The target was a cAMP-binding protein from an unclassified Cyanobium. Its site was largely helical, a long hydrophobic stretch bordered by charged and polar side chains.

The target sequence was: MRMLSHNGSIQEFEPGAAIFRAGEQGDCMYGVLEGNVRLAWADGSEAEQLGAGRCFGQGALVQPDHRRYGTATATEPTKLIVMRREGMLFAIEQLPMFALQLLESTERRLQHLRELVA

The starting design, a minibinder of 78 residues in three helices, was: MTEEEKTTEKFKKMNKKEQKKFLEDMLDKTEDMKNDFLDEVLEKYPDDPEEAEKFIAMLRELDSELRFVKELIKLMKN

Predicted structure:
């Protein structure tokens, strides 16, 4: 039963559906299996677009208050893998690529901030 | 082909030991970049603590993410 994938670590979203909204509590992050996700700051302005193979939502796992500080919206039919901190071993085969993409994202944001200060 | 795309293709061809070493080295580089940025902020805004704190807060978010990545790397097989 594919429509019950919420319990099975995979969730599906229609275009325009909110995956989470700014201010909500979160206990998971997501990997994009298919489709595309728009991340927006709390004011609604765009922060990133993320296609297949990218991950997002890690802020809820690493920030002390476990809140979403932005809104994630599917922009096309989208399939996500749900990754809870306790269940990260489930995604162990994807762990190297996941770590690489988080580091690349961190480097991009850091380089951008350095350009703003320079 | 972008530099990130070239890196991804090279990384996919590495064995697991090579991948872990690559990520450890990249993490070290990124932590160095973060520390360099802190120095740049302090140098640029010595008399503007409100502006400096804005960037320092962003650095704390990045540091939390780097700690998370370090945990992920520890889970990888040697």
């Amino acid at each position: 039963m594919r429509m019950l994938s919420h319990n099975g670590s995979i969730q599906e979203f229609e275009p325009g559906a909110a995956i989470f909204r700014a201010g909500e509590q979160g206990d998971c992050m997501y990997g994009v299996l298919e489709g595309n996700v728009r991340l927006a700051w709390a004011d609604g302005s765009e922060a990133e677009q993320l296609g297949a193979g990218r991950c997002f939502g890690q802020g809820a796992l690493v920030q002390p208050d476990h809140r979403r500080y932005g809104t994630a919206t599917a922009t096309e039919p989208t399939k996500l893998i749900v990754m809870r901190r306790e269940g990260m071993l489930f995604a162990i085969e994807q762990l190297p690529m996941f770590a690489l993409q988080l580091l690349e994202s961190t480097e991009r944001r850091l380089q951008h901030l350095r350009e703003l200060v320079a | 082909m972008t530099e990130e795309e070239k890196t991804t293709e090279k990384f996919k061809k590495m064995n697991k030991k090579e991948q872990k070493k690559f990520l450890e080295d990249m993490l070290d580089k990124t932590e160095d970049m973060k520390n360099d940025f802190l120095d740049e902020v302090l140098e640029k805004y010595p008399d503007d603590p409100e502006e400096a704190e804005k960037f320092i807060a962003m650095l704390r978010e990045l540091d939390s993410e780097l700690r998370f990545v370090k945990e992920l790397i520890k889970l990888m097989k040697n």

All the structures and effects on binding described here came from computational prediction, and none from a laboratory measurement. Each mutant was built on the working design, the best so far, and compared with it.

The first mutant changed threonine 30 to asparagine, methionine 33 to aspartate and glutamate 65 to aspartate, and scored about level with the start. Asn30 lost a hydrogen bond to target Glu107, while Asp33 traded packing against target Leu110 for a backbone hydrogen bond with Arg114. The shorter Asp65 still formed a salt bridge with target Arg109.

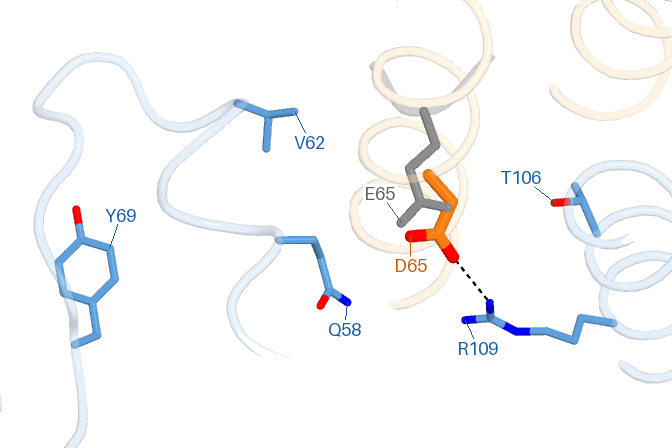
Glutamate 65 (gray) to aspartate (orange), with target residues including Gln58, Tyr69 and Arg109 in blue. The close-ups each come from a single predicted structure, whose polar contacts are dashed; a bond that most other predictions lack is treated as absent in the text.

Next came lysine 34 to isoleucine with glutamate 65 to aspartate, and the modelled interaction hardly changed. Either side chain at 34 only grazed target Leu110. Asp65 kept the bridge to target Arg109 and added a hydrogen bond to Gln58, without evident benefit.

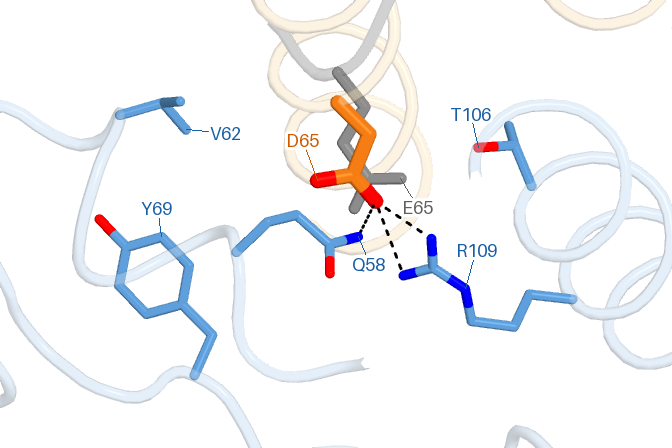
Glutamate 65 to aspartate, near target Gln58, Thr106 and Arg109.

Swapping lysine 29 to tryptophan and threonine 30 to isoleucine was computed to be neutral. Both new side chains lay against target Glu107, but isoleucine could not supply threonine's hydrogen bond. Added packing may have offset that loss.

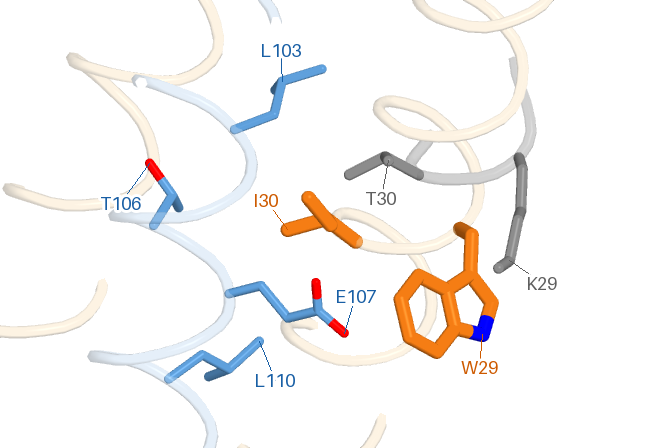
Threonine 30 to isoleucine and lysine 29 to tryptophan, beside target Leu103 and Glu107.

Threonine 30 to glutamine with glutamate 40 to methionine left the expected affinity about the same. The longer Gln30 hydrogen-bonded to the target's backbone and Thr106. Met40 gave up a salt bridge to target Arg114 and rested against that residue and Val117 instead, so gains and losses perhaps cancelled.

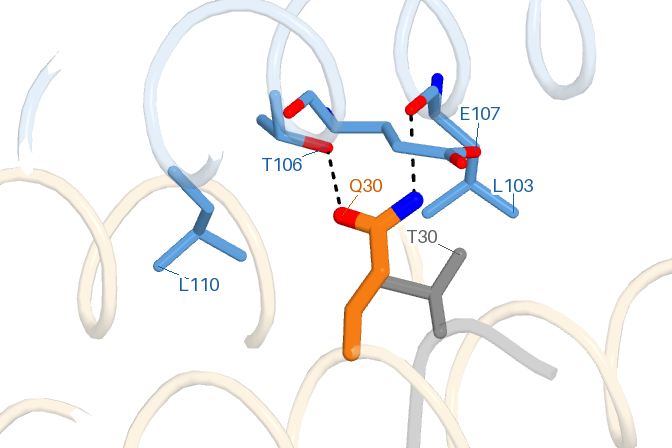
Threonine 30 to glutamine, with target Leu103, Thr106 and Glu107.

A mutant combining glutamate 40 to aspartate, phenylalanine 55 to isoleucine and phenylalanine 68 to tryptophan scored alongside the start, which remained the working design. The larger Trp68 reached additionally to target Met29 and Met88, and Ile55 still met target Val117. Asp40, however, seemed too short to hold the bridge to target Arg114.

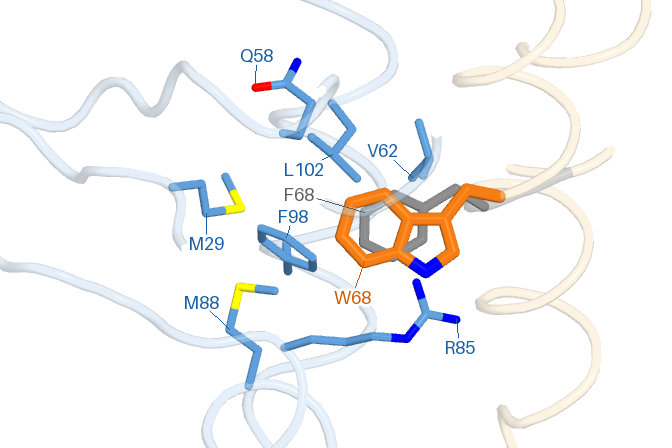
Phenylalanine 68 to tryptophan, among target Met29, Val62, Met88 and Phe98.

Changing phenylalanine 37 to alanine, glutamate 61 to glycine and glutamate 65 to aspartate was expected to enhance affinity. Asp65 retained the bridge to target Arg109 and gained hydrogen bonds to the target's Tyr69 and Gly59 backbone. Ala37 shed most of the old ring's contacts, but binder Val41, Phe55 and Leu59 gained packing on the same target helix. Position 61 remained marginal. Asp65 had appeared in neutral mutants, so trimming the other side chains may have let it settle differently. This became the working design.

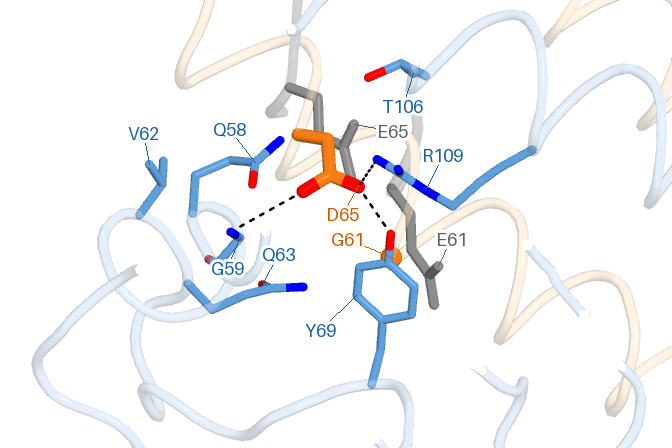
Glutamate 65 to aspartate and glutamate 61 to glycine, near target Gly59, Tyr69 and Arg109.

With phenylalanine 22 to threonine and methionine 58 to isoleucine, the modelled interaction got weaker. Thr22 lost a faint contact with target Leu100. Ile58 kept methionine's target partners, Trp41 and Leu113, though binder Phe55 slipped off target Leu116. These modest changes did not single out a cause.

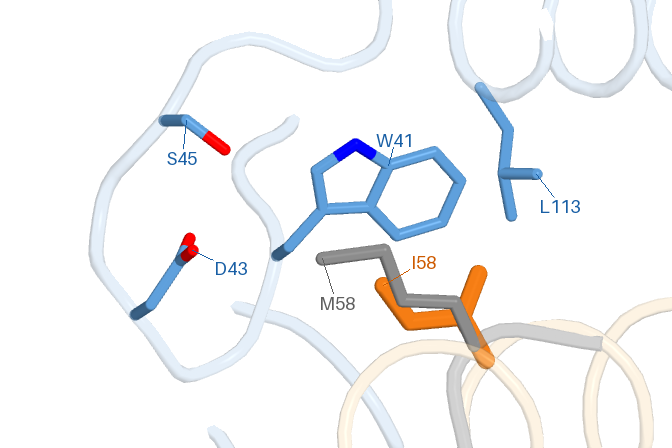
Methionine 58 to isoleucine, beside target Trp41 and Leu113.

Glutamate 31 to glutamine with methionine 33 to aspartate was computed to be favorable, and both swaps were carried forward. Position 31 had no lasting target contact either way, and Asp33 only brushed target Leu110, where methionine had packed. A negative charge near target Arg114 may have helped, as may a new hydrogen bond from binder Asp65 to target Gln58, but the contacts gave no firm explanation.

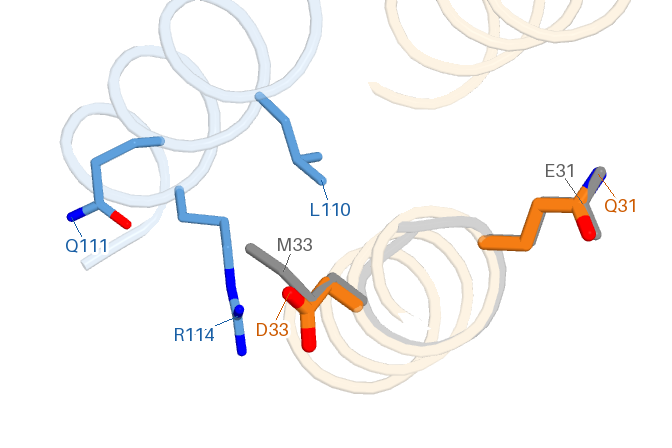
Methionine 33 to aspartate and glutamate 31 to glutamine, with target Leu110, Gln111 and Arg114.

The mutant carrying leucine 23 to methionine and methionine 58 to tyrosine scored far below the working design. Met23 added contact with target Leu103, but both Tyr58 and binder Leu62 lost touch with target Trp41. A rigid ring may have fitted poorly where flexible methionine had lain.

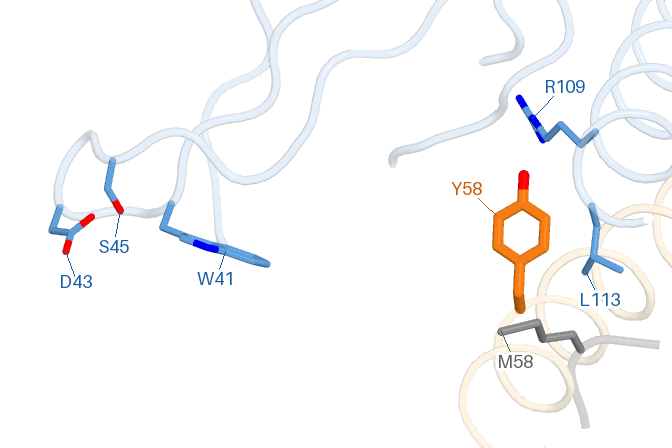
Methionine 58 to tyrosine, near target Trp41, Arg109 and Leu113.

Lysine 16 to glutamate, aspartate 65 to alanine and arginine 67 to phenylalanine were together expected to reduce affinity sharply. Position 16 stayed clear of the target, and Phe67 leaned on target Val62. Ala65 was the likeliest cause, since removing the carboxylate erased the bridge to target Arg109 and the hydrogen bonds to target Gln58, Gly59 and Tyr69.

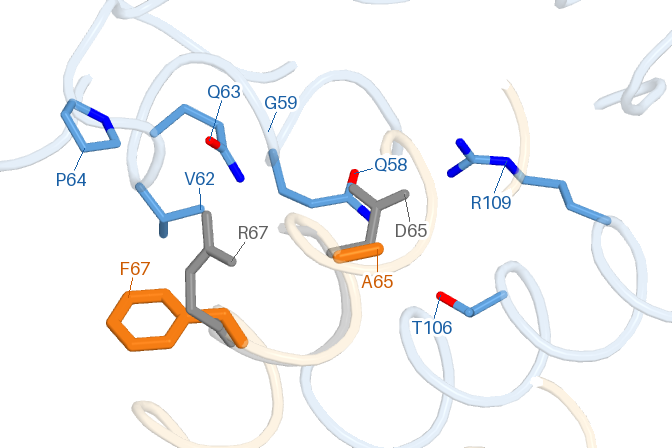
Aspartate 65 to alanine and arginine 67 to phenylalanine, with target Gln58, Gly59, Val62 and Arg109.

Pairing glutamate 40 to glycine with leucine 62 to phenylalanine was computed to be strongly unfavorable. Gly40 lost the bridge to target Arg114, while Phe62 kept leucine's target neighbors, Trp41, Arg109 and Leu110. Earlier mutants had lost that bridge at no net cost, so crowding by the ring, or glycine's tendency to loosen a helix, may have mattered more.

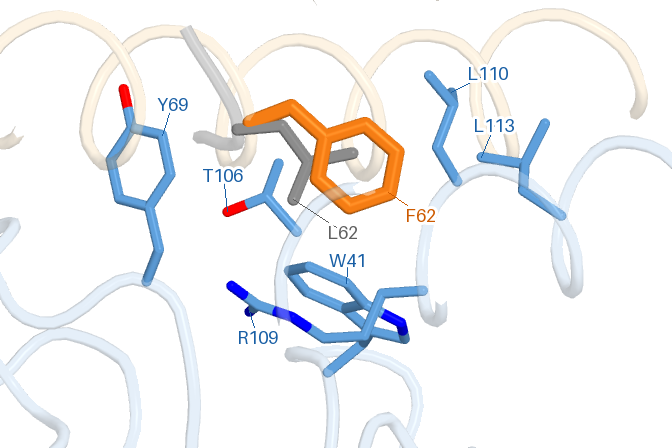
Leucine 62 to phenylalanine, among target Trp41, Arg109 and Leu110.

Then came aspartate 33 to asparagine, leucine 59 to lysine and arginine 67 to serine, a combination expected to hurt. Asn33 gained a hydrogen bond to target Glu107, and Ser67 lost only glancing contacts. But Lys59 left target Leu113, and binder Phe55 came away from target Leu113, Leu116 and Val117, suggesting that a charge disturbed this hydrophobic cluster.

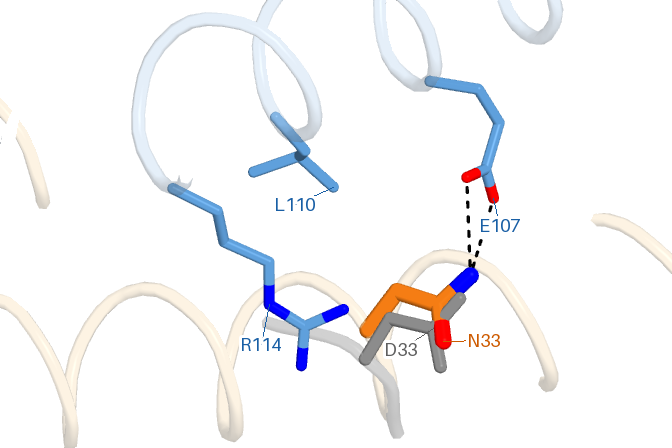
Aspartate 33 to asparagine, beside target Glu107, Leu110 and Arg114.

The swaps aspartate 65 to glutamate and phenylalanine 68 to leucine made the modelled interaction much weaker. Glu65 preserved most polar contacts and added a hydrogen bond to target Thr106, but lost the one to the target's Gly59 backbone. The smaller Leu68 no longer reached target Met29, Leu61 or Phe98. An overlong acid, an underfilled pocket or both could have been responsible.

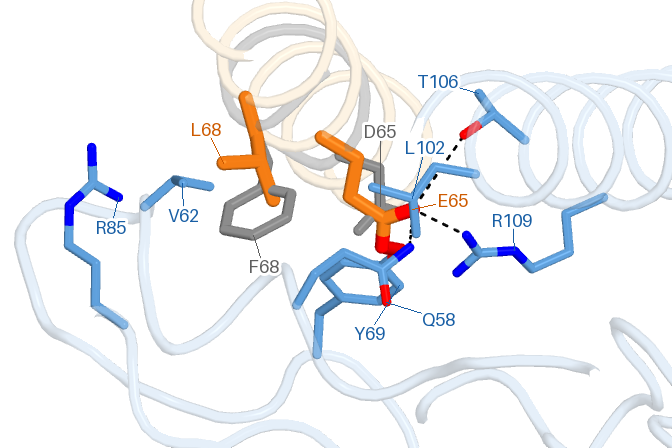
Aspartate 65 to glutamate and phenylalanine 68 to leucine, with target Gln58, Tyr69, Leu102 and Arg109.

Lysine 34 to isoleucine with leucine 38 to alanine scored above the working design and replaced it. Ile34 now sat against target Leu110, which lysine had only skimmed, a natural pairing of hydrophobic side chains. Position 38 made no steady contact before or after. Since Ile34 had appeared in a neutral mutant, any benefit may have depended on Ala38 or the swaps adopted in between.

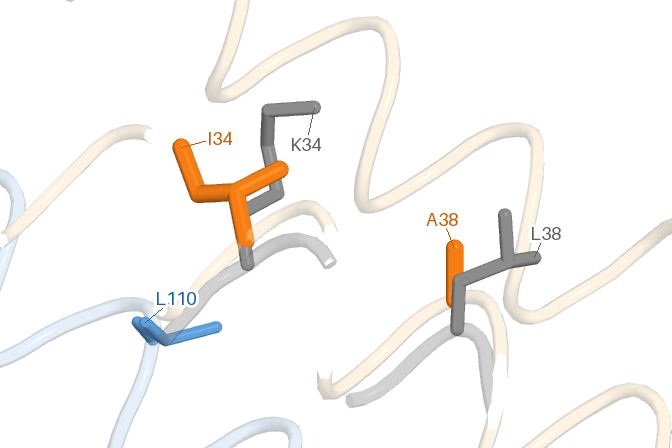
Lysine 34 to isoleucine and leucine 38 to alanine, with target Leu110.

Changing arginine 67 to proline and phenylalanine 68 to tyrosine was expected neither to help nor to hurt, and was not kept. Pro67 settled against target Val62. Tyr68 lost several contacts, including target Met29 and Met88, yet retained target Leu61, Val62, Phe98 and Leu102, so another aromatic ring apparently sufficed.

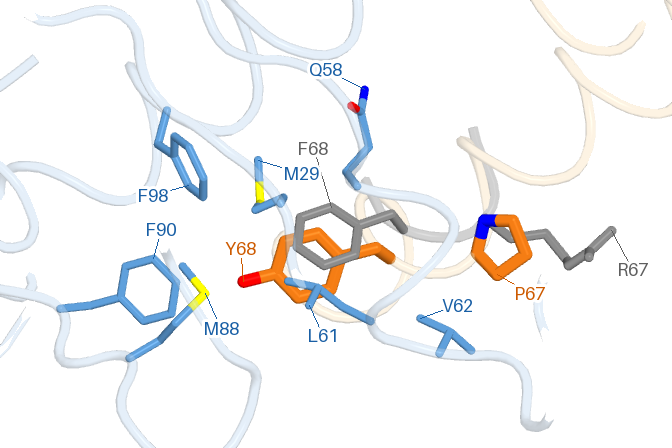
Phenylalanine 68 to tyrosine and arginine 67 to proline, near target Leu61, Val62 and Phe98.

Methionine 58 to tyrosine with aspartate 65 to asparagine scored far below the working design. Tyr58 lost target Trp41 and Leu116. Asn65, similar in shape to aspartate but uncharged, gave up the bonds to target Arg109, Tyr69 and Gly59 and turned to target Thr106. Either swap could have contributed.

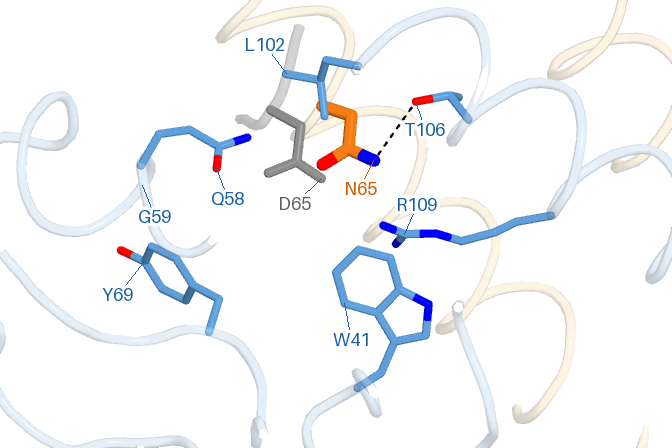
Aspartate 65 to asparagine, among target Gly59, Tyr69, Thr106 and Arg109.

The best design overall therefore carried Gln31, Asp33, Ile34, Ala37, Ala38, Gly61 and Asp65. It scored far above the start, and its interface was predicted with confidence.

Its sequence was: MTEEEKTTEKFKKMNKKEQKKFLEDMLDKTQDDINDAADEVLEKYPDDPEEAEKFIAMLRGLDSDLRFVKELIKLMKN

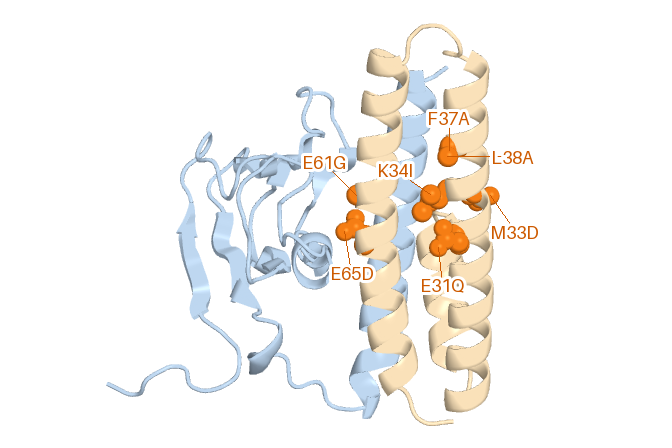
The final complex, with the target in pale blue, the binder in pale orange and side chains that differ from the start as orange spheres.

So what did this target want from a binder? The predictions favored a short acid at binder position 65, pairing with target Arg109 and accepting hydrogen bonds from the target's Tyr69 and Gly59 backbone, an arrangement that emerged alongside small residues at binder 37 and 61. They favored an aromatic ring at binder 68, against target Val62, Phe98 and Leu102, with phenylalanine, tryptophan and tyrosine all tolerated.

Hydrophobic packing carried much of the remaining modelled interface. Binder Ile34, Phe55, Met58, Leu59 and Leu62 covered target Trp41 and the helix face from Leu110 to Val117, while binder Phe11, Leu23 and Met26 gathered around target Leu100. Binder position 30 accepted varied side chains.

The predictions disfavored mutants that removed the charge at binder 65, paired glutamate there with leucine at 68, put tyrosine or isoleucine at 58, placed lysine at 59, or combined glycine at 40 with phenylalanine at 62. Every swap came in company, so these preferences remained inferences about individual positions.